Nanobody mutations against a DUF2508 protein

Target, a DUF2508 domain-containing protein from Paenibacillus sp. IHBB 10380: MKKTWNSWFKKELEEERAEKRSLYTEVLRARARWEEAVMYFEEASGVEEIDYAIHMLEAAEIKYQMYLKQAKKIGLDRSQIYDVEESAV

Starting nanobody: QVQLQESGGGLVQPGGSLRLSCAASGSISSFSSLGWYRQDPGKGRELVALIAKYGMTVYAGSVKGRFTISRDNAKNTVYLEMSSLKPEDTAVYYCNARLRSGDGGTDQFWGQGTQVTVSS

Computed backbone of the complex, before any changes:
Amino acid sequence: MKKTWNSWFKKELEEERAEKRSLYTEVLRARARWEEAVMYFEEASGVEEIDYAIHMLEAAEIKYQMYLKQAKKIGLDRSQIYDVEESAV
Amino acid sequence: QVQLQESGGGLVQPGGSLRLSCAASGSISSFSSLGWYRQDPGKGRELVALIAKYGMTVYAGSVKGRFTISRDNAKNTVYLEMSSLKPEDTAVYYCNARLRSGDGGTDQFWGQGTQVTVSS
Repeated sequence: MKKTWNSWFKKELEEERAEKRSLYTEVLRARARWEEAVMYFEEASGVEEIDYAIHMLEAAEIKYQMYLKQAKKIGLDRSQIYDVEESAV
Repeated sequence: QVQLQESGGGLVQPGGSLRLSCAASGSISSFSSLGWYRQDPGKGRELVALIAKYGMTVYAGSVKGRFTISRDNAKNTVYLEMSSLKPEDTAVYYCNARLRSGDGGTDQFWGQGTQVTVSS
């Protein structure tokens, strides 16, 4: 009972950090989808392969924009995303 | 019904630079993507560069690092900045726009083409 409030606040902070890590992962995944589309474009030939690669790019862009918008709402910016590796050293 | 007009082609020395422009007759903000293709005589059209609705770009491997695609929605214009030009870049360059239709299909619009010649 007497440490319940401290435990509750620590749990809330951990849940917030977990949400930020999950969203960070989704942003990286969406970026990876865009990079996959770029590589597919470099190898694509013919009308059908190019059309497919264009659809891949368009889908990846929408997903990336969706997750960037969510990251902005919770205050997770681009520099914080890239600075995560620095703290792991 | 959308009309695309390319400009900026011409004769340039190897290592030189050109900027191609493509003016649209209407707003380009609604297109799902805008791109540049090129074609040698007797061959199919090759994708050179494409810019998607929100600014993601792709390039053919042969032009990556030398060409830059950009868009100006206020001027309804898409650009191709070409640098370090090589004789292999000689082609007719075509502007292309893609519009998603409500039935899940894609409408494409093409310009008339502009000649780029890289020669000493």

The site is helical. The target's Trp34, Val38, Phe41, Ile50, Ile54 and Leu57 form a hydrophobic surface, flanked by its acidic Glu42, Asp51, Glu58 and Glu61. The starting nanobody meets it mainly through CDR2, with additional contacts from CDR1, CDR3 and the framework. Residues are numbered sequentially along each chain, without an antibody numbering scheme.

All structures and binding effects here are computed, and none has been measured. Each design is made from, and compared with, the incumbent, meaning the best design so far.

1. Glutamine in place of Tyr54 (CDR2) and alanine in place of Thr106 (CDR3) make the modelled interaction much weaker. Tyr54 lies against target Glu61 and Gln65, while Thr106 only grazes target His55. The variant has no reliable pose, so its contacts cannot show which mutation matters.

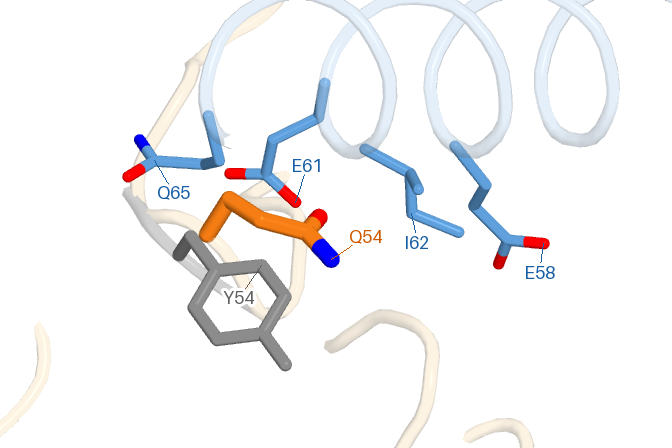
Glutamine in place of Tyr54, laid onto the incumbent's pose near target Glu61 and Gln65, with the old side chain gray, the new one orange and target residues blue. Each close-up shows one of several predicted models, with close polar atoms joined by dashes; the text goes by what most predictions agree on, which may be fewer bonds.

2. With glycine in place of Ala52 (CDR2), the predicted effect is positive. Alanine rests on target Leu57, whereas glycine merely brushes target Glu61. Losing a contact does not explain a gain, though a more flexible loop might settle better. This design becomes the incumbent.

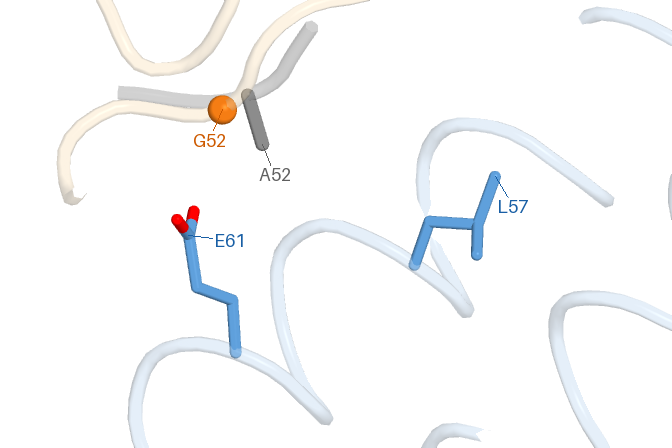
Glycine in place of Ala52, with target Leu57 and Glu61.

3. Methionine in place of Phe31 (CDR1), leucine in place of Gly52 and glutamine in place of Tyr54 (both CDR2) give what is expected to be a stronger binder. Leucine reaches target Trp34, Leu57, Glu58 and Glu61, filling space that glycine leaves empty. Gln54 keeps the backbone hydrogen bond to target Glu61 but drops tyrosine's contact with target Ile62. Position 31 has no steady contact either way, and binder Ser32 and Ser33 lose some hold on target Glu58. Leucine's burial is a plausible cause, but it is not isolated. All three mutations carry forward.

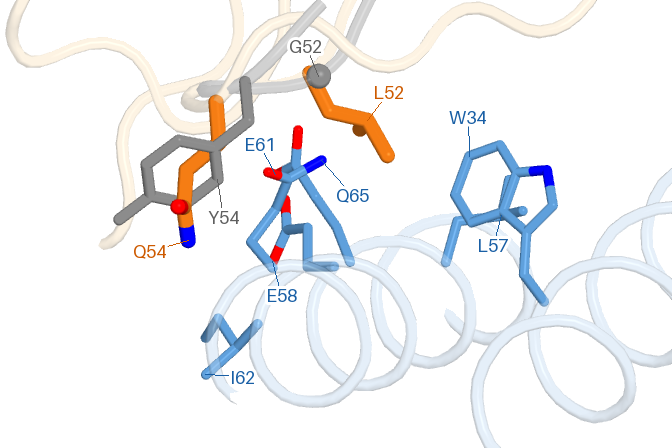
Leucine in place of Gly52 and glutamine in place of Tyr54, with target Trp34, Leu57, Glu58, Glu61 and Gln65.

4. Lysine in place of Gly55 (CDR2) and tyrosine in place of Arg98 (CDR3) are computed to be strongly unfavorable. Position 55 keeps its backbone hydrogen bond to target Glu61. Tyrosine lies on target Ile50 and Ile54 but cannot replace arginine's salt bridge to target Asp51. That lost charge pair may outweigh the added packing, although the lysine could also contribute.

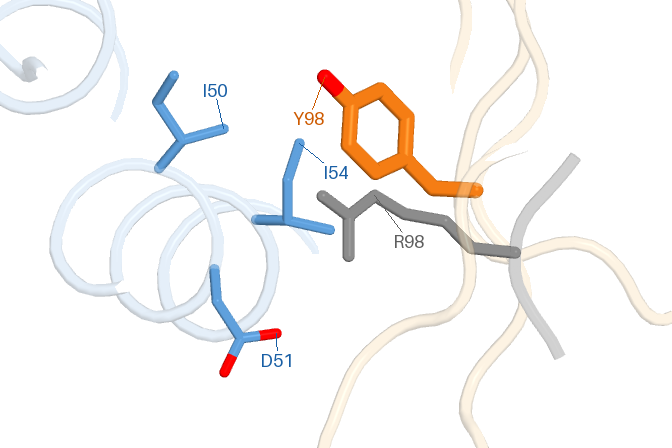
Tyrosine in place of Arg98, with target Ile50, Asp51 and Ile54.

5. With aspartate in place of Gly105 and alanine in place of Thr106, both in CDR3, the modelled interaction gets stronger. The contacts do not show why. Position 105 goes from no steady contact to sitting near the like charge of target Asp51, and position 106 trades a glancing touch on target His55 for one on Asp51. Binder Ser32 and Arg100 each lose a hydrogen bond. The new incumbent now holds both mutations from design 1, so their effect appears to depend on the surrounding sequence.

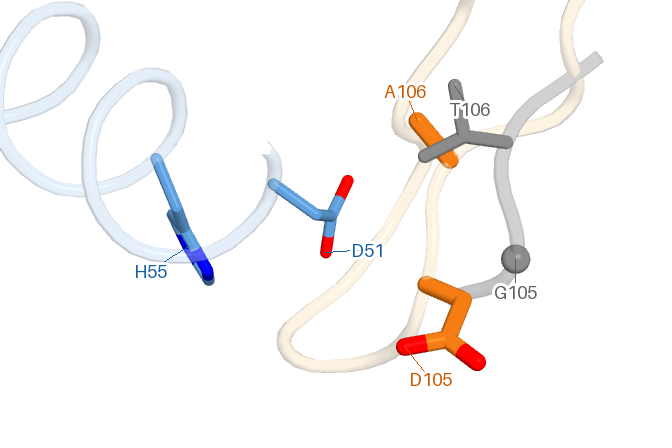
Aspartate in place of Gly105 and alanine in place of Thr106, with target Asp51 and His55.

6. Valine in place of Ser33 (CDR1) and lysine in place of Gly102 (CDR3) are predicted to be harmful. Valine presses on target Ile54 and Glu58, which serine only skims, and lysine loses glycine's faint contact with target His55. Elsewhere, binder Leu50 shifts from target Ile54 to Phe41, and the salt bridge from binder Lys64 to target Glu42 disappears. The local packing may come at the expense of the wider fit.

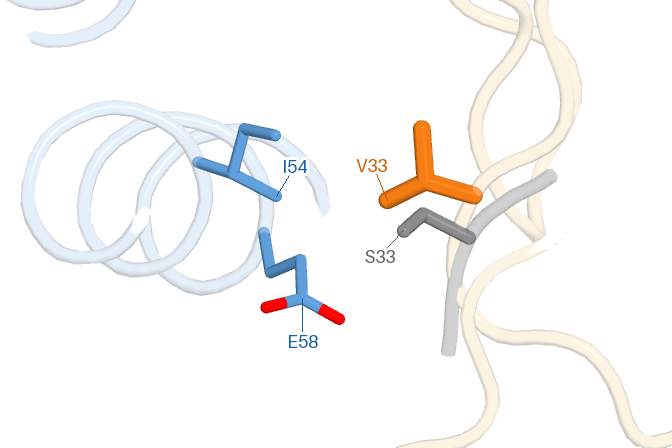
Valine in place of Ser33, with target Ile54 and Glu58.

7. Serine in place of Gly55 (CDR2) is predicted to be harmless, with no clear benefit. Both residues hydrogen-bond to target Glu61 through the backbone, which presumably leaves room for a small side chain. The incumbent keeps glycine.

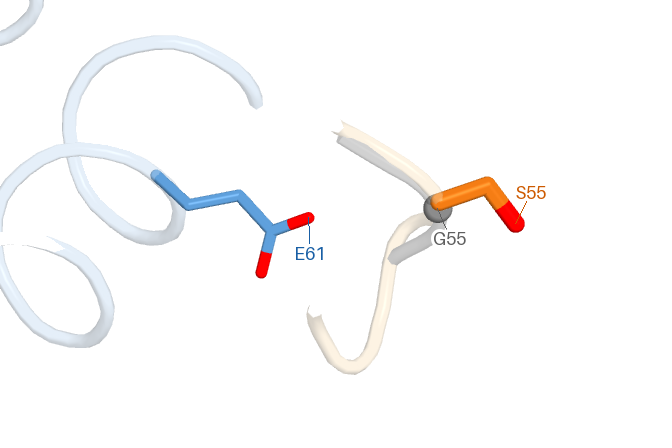
Serine in place of Gly55, with target Glu61.

8. Alanine in place of Ser33 (CDR1) leaves predicted binding about the same. Either residue touches target Ile54 and Glu58 only lightly, so the hydroxyl seems dispensable. Binder Ser32 regains a hydrogen bond to target Glu58 without evident benefit. The incumbent stands.

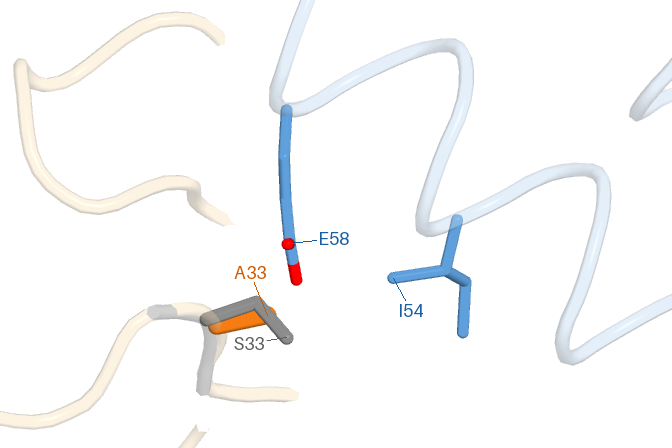
Alanine in place of Ser33, with target Ile54 and Glu58.

9. Valine in place of Arg100 (CDR3) is expected to make a much weaker binder. Arginine forms salt bridges with target Asp51 and Glu58 while lying against target His55, and valine retains only the His55 contact. Binder Arg98 picks up bonds to His55 and Glu58, apparently without compensating. This single mutation suggests that the acidic patch needs a long, positive side chain here.

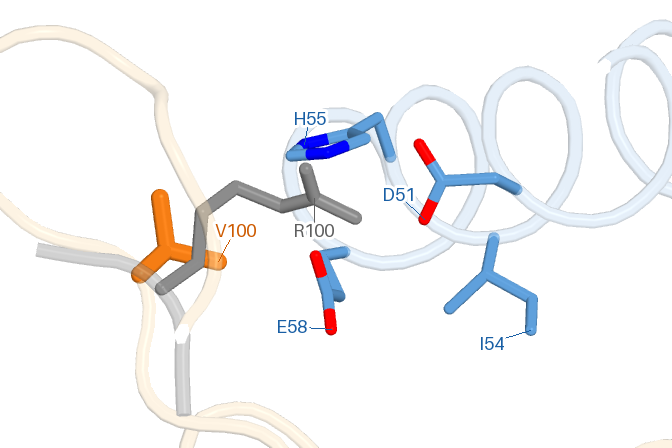
Valine in place of Arg100, with target Asp51, Ile54, His55 and Glu58.

10. For alanine in place of Leu52, phenylalanine in place of Gln54 (both CDR2) and threonine in place of Ala106 (CDR3), the predicted effect is strongly negative. Alanine gives up leucine's packing on target Trp34, Leu57 and Glu58, and hardly reaches Glu61. Phenylalanine keeps glutamine's contacts, and threonine adds a hydrogen bond to target His55. Binder Arg100 also loses its salt bridge to target Asp51. The vacated space at position 52 is a likely cost, but the three mutations cannot be separated.

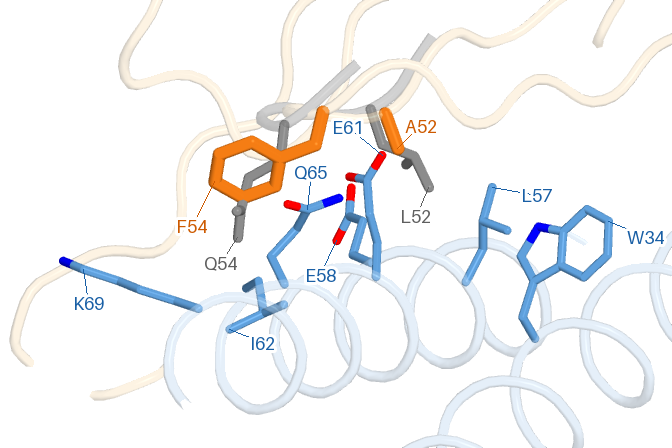
Alanine in place of Leu52 and phenylalanine in place of Gln54, with target Trp34, Leu57, Glu58, Glu61 and Gln65.

11. Tyrosine in place of Asp105 (CDR3) is computed to be neutral. It removes the negative charge near target Asp51 and makes no steady contact of its own. That charge therefore seems to matter little, and the gain in design 5 probably does not require aspartate specifically. Asp105 stays.

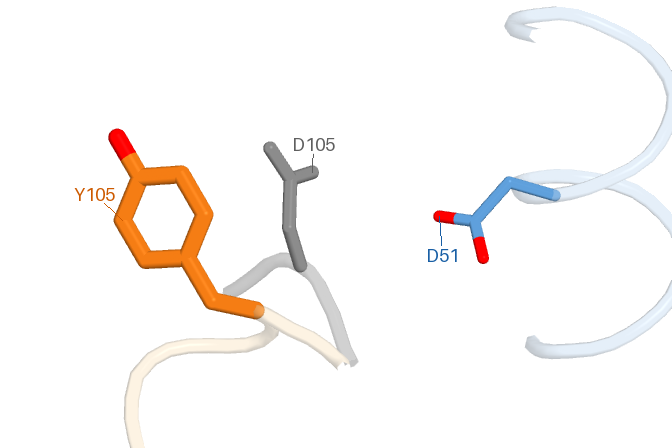
Tyrosine in place of Asp105, with target Asp51.

12. With histidine in place of Met56 (CDR2), lysine in place of Arg98 and asparagine in place of Gly104 (both CDR3), the modelled interaction gets far weaker. In the incumbent, methionine nestles among target Trp34, Glu61 and Tyr64, arginine pairs with target Asp51, and glycine has no steady partner. No dependable pose emerges for the variant. A rigid, polar histidine may suit the aromatic surface poorly, but this design changes two interface residues at once.

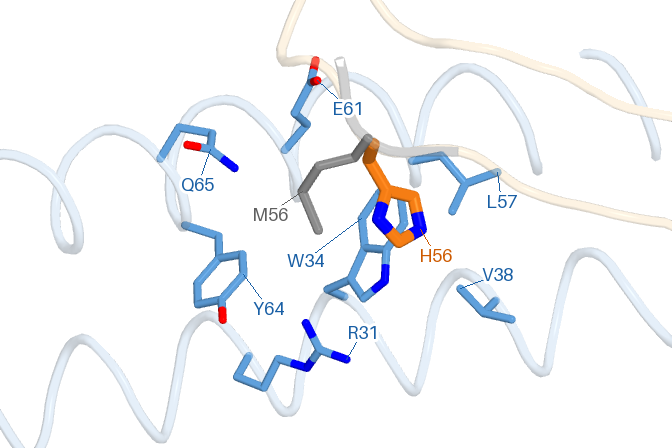
Histidine in place of Met56, laid onto the incumbent's pose near target Trp34, Glu61 and Tyr64.

13. Arginine in place of Thr57 and tryptophan in place of Tyr59, both in CDR2, are computed to be unfavorable. The original residues only graze target Trp34 and Phe41, respectively. The replacements engage the target's C-terminal tail: arginine forms a salt bridge with Glu86, tryptophan lies against it, and backbone hydrogen bonds reach Ser87 and Val89. Chain ends are often mobile, so these new contacts may be worth little.

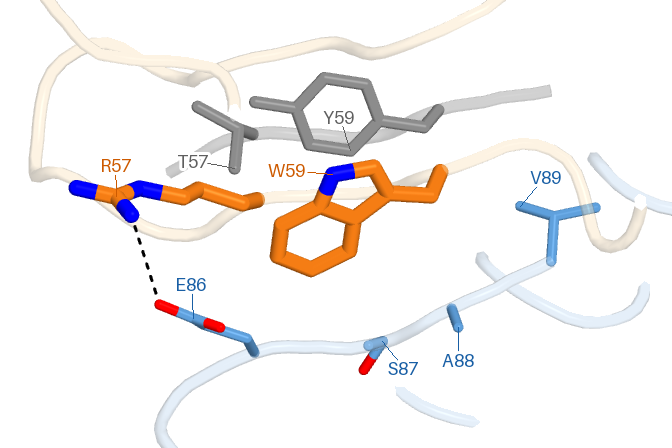
Arginine in place of Thr57 and tryptophan in place of Tyr59, with target Glu86, Ser87, Ala88 and Val89.

14. Valine in place of Leu50 (CDR2) and serine in place of Arg98 (CDR3) are predicted to be very harmful. Both original residues cover target Ile54, and arginine also pairs with target Asp51. The variant's pose is too uncertain to read, but shorter side chains would plausibly uncover Ile54, and serine cannot form a salt bridge.

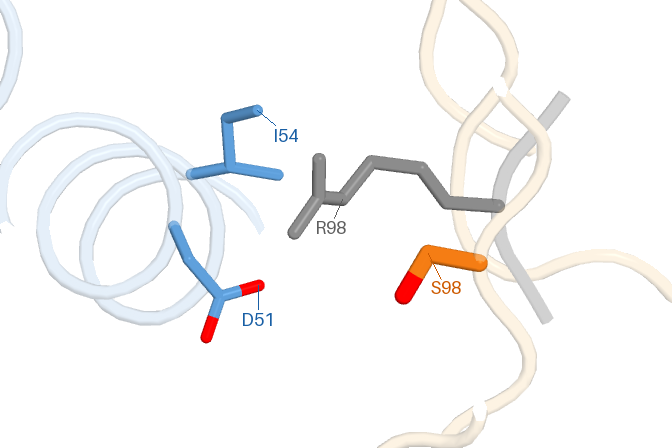
Serine in place of Arg98, with target Asp51 and Ile54.

15. With arginine in place of Lys53 (CDR2), the modelled interaction is essentially unchanged. Both residues bond to target Glu61 through the backbone, so exchanging one long, positive side chain for another probably changes little. The incumbent keeps lysine.

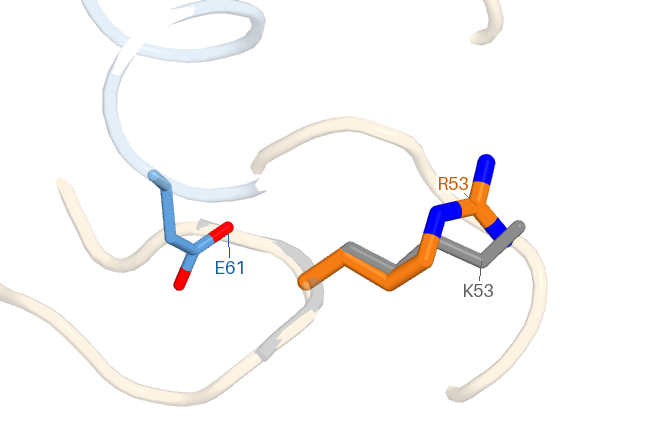
Arginine in place of Lys53, with target Glu61.

16. Lysine in place of Arg98 (CDR3) yields what is expected to be a far weaker binder. Arginine pairs with target Asp51 and lies over target Ile54, while the lysine variant finds no convincing pose. Positive charge alone appears insufficient, perhaps because arginine's reach and flat guanidinium group allow both contacts together. This mutation could account for the result of design 12 without any harm from histidine.

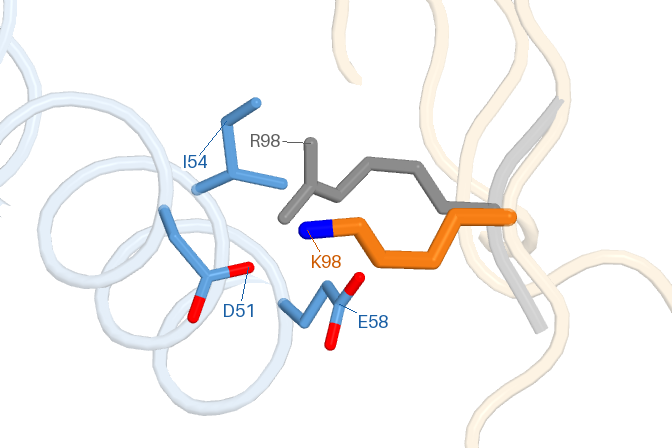
Lysine in place of Arg98, laid onto the incumbent's pose near target Asp51, Ile54 and Glu58.

17. Serine in place of Asp103 (CDR3) has no appreciable predicted effect. Aspartate just brushes target His55 and serine makes no steady contact, which suggests a peripheral position. The incumbent is retained.

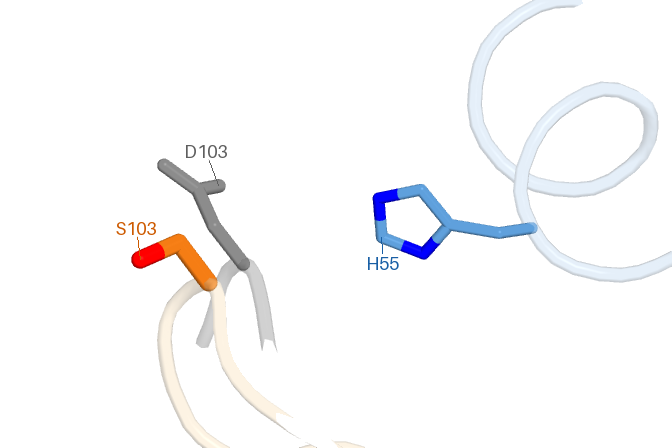
Serine in place of Asp103, with target His55.

Design 5 is the best overall, differing from the start by Met31, Leu52, Gln54, Asp105 and Ala106. It is predicted to bind far more strongly than the starting nanobody, with moderate confidence in the modelled interface.

Final nanobody: QVQLQESGGGLVQPGGSLRLSCAASGSISSMSSLGWYRQDPGKGRELVALILKQGMTVYAGSVKGRFTISRDNAKNTVYLEMSSLKPEDTAVYYCNARLRSGDGDADQFWGQGTQVTVSS

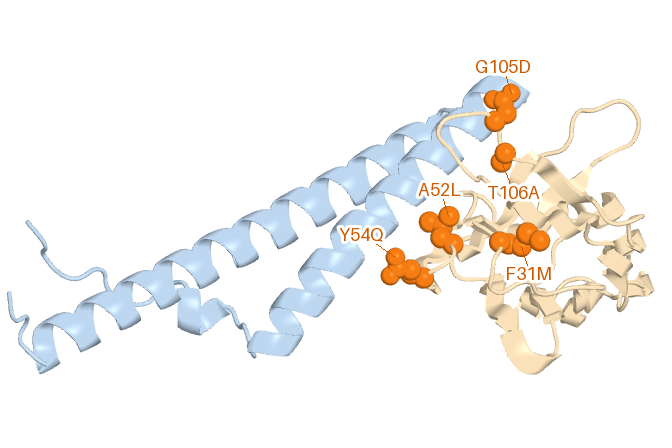
The final complex, with the target pale blue, the binder pale orange and side chains that differ from the start as orange spheres.

Against this target, the predictions most clearly favor arginine at binder positions 98 and 100, facing target Asp51 and Glu58. Every design that replaces either one fares far worse, even with lysine at 98.

The favored design also covers the hydrophobic surface with nonpolar side chains. Binder Leu47 meets target Phe41, Leu50 meets Ile54, and Leu52, Met56 and Val58 gather around Trp34, although their individual contributions are not isolated. The backbone of binder residues 53 to 56 holds target Glu61, and binder Lys64 pairs with target Glu42.

Conservative changes at binder positions 33, 53, 55 and 103 appear tolerated, as does tyrosine at 105. The predictions argue against trading the arginine salt bridges for hydrophobic contact and, less firmly, against shrinking Leu52, adding bulk at position 33 or reaching for the target's tail.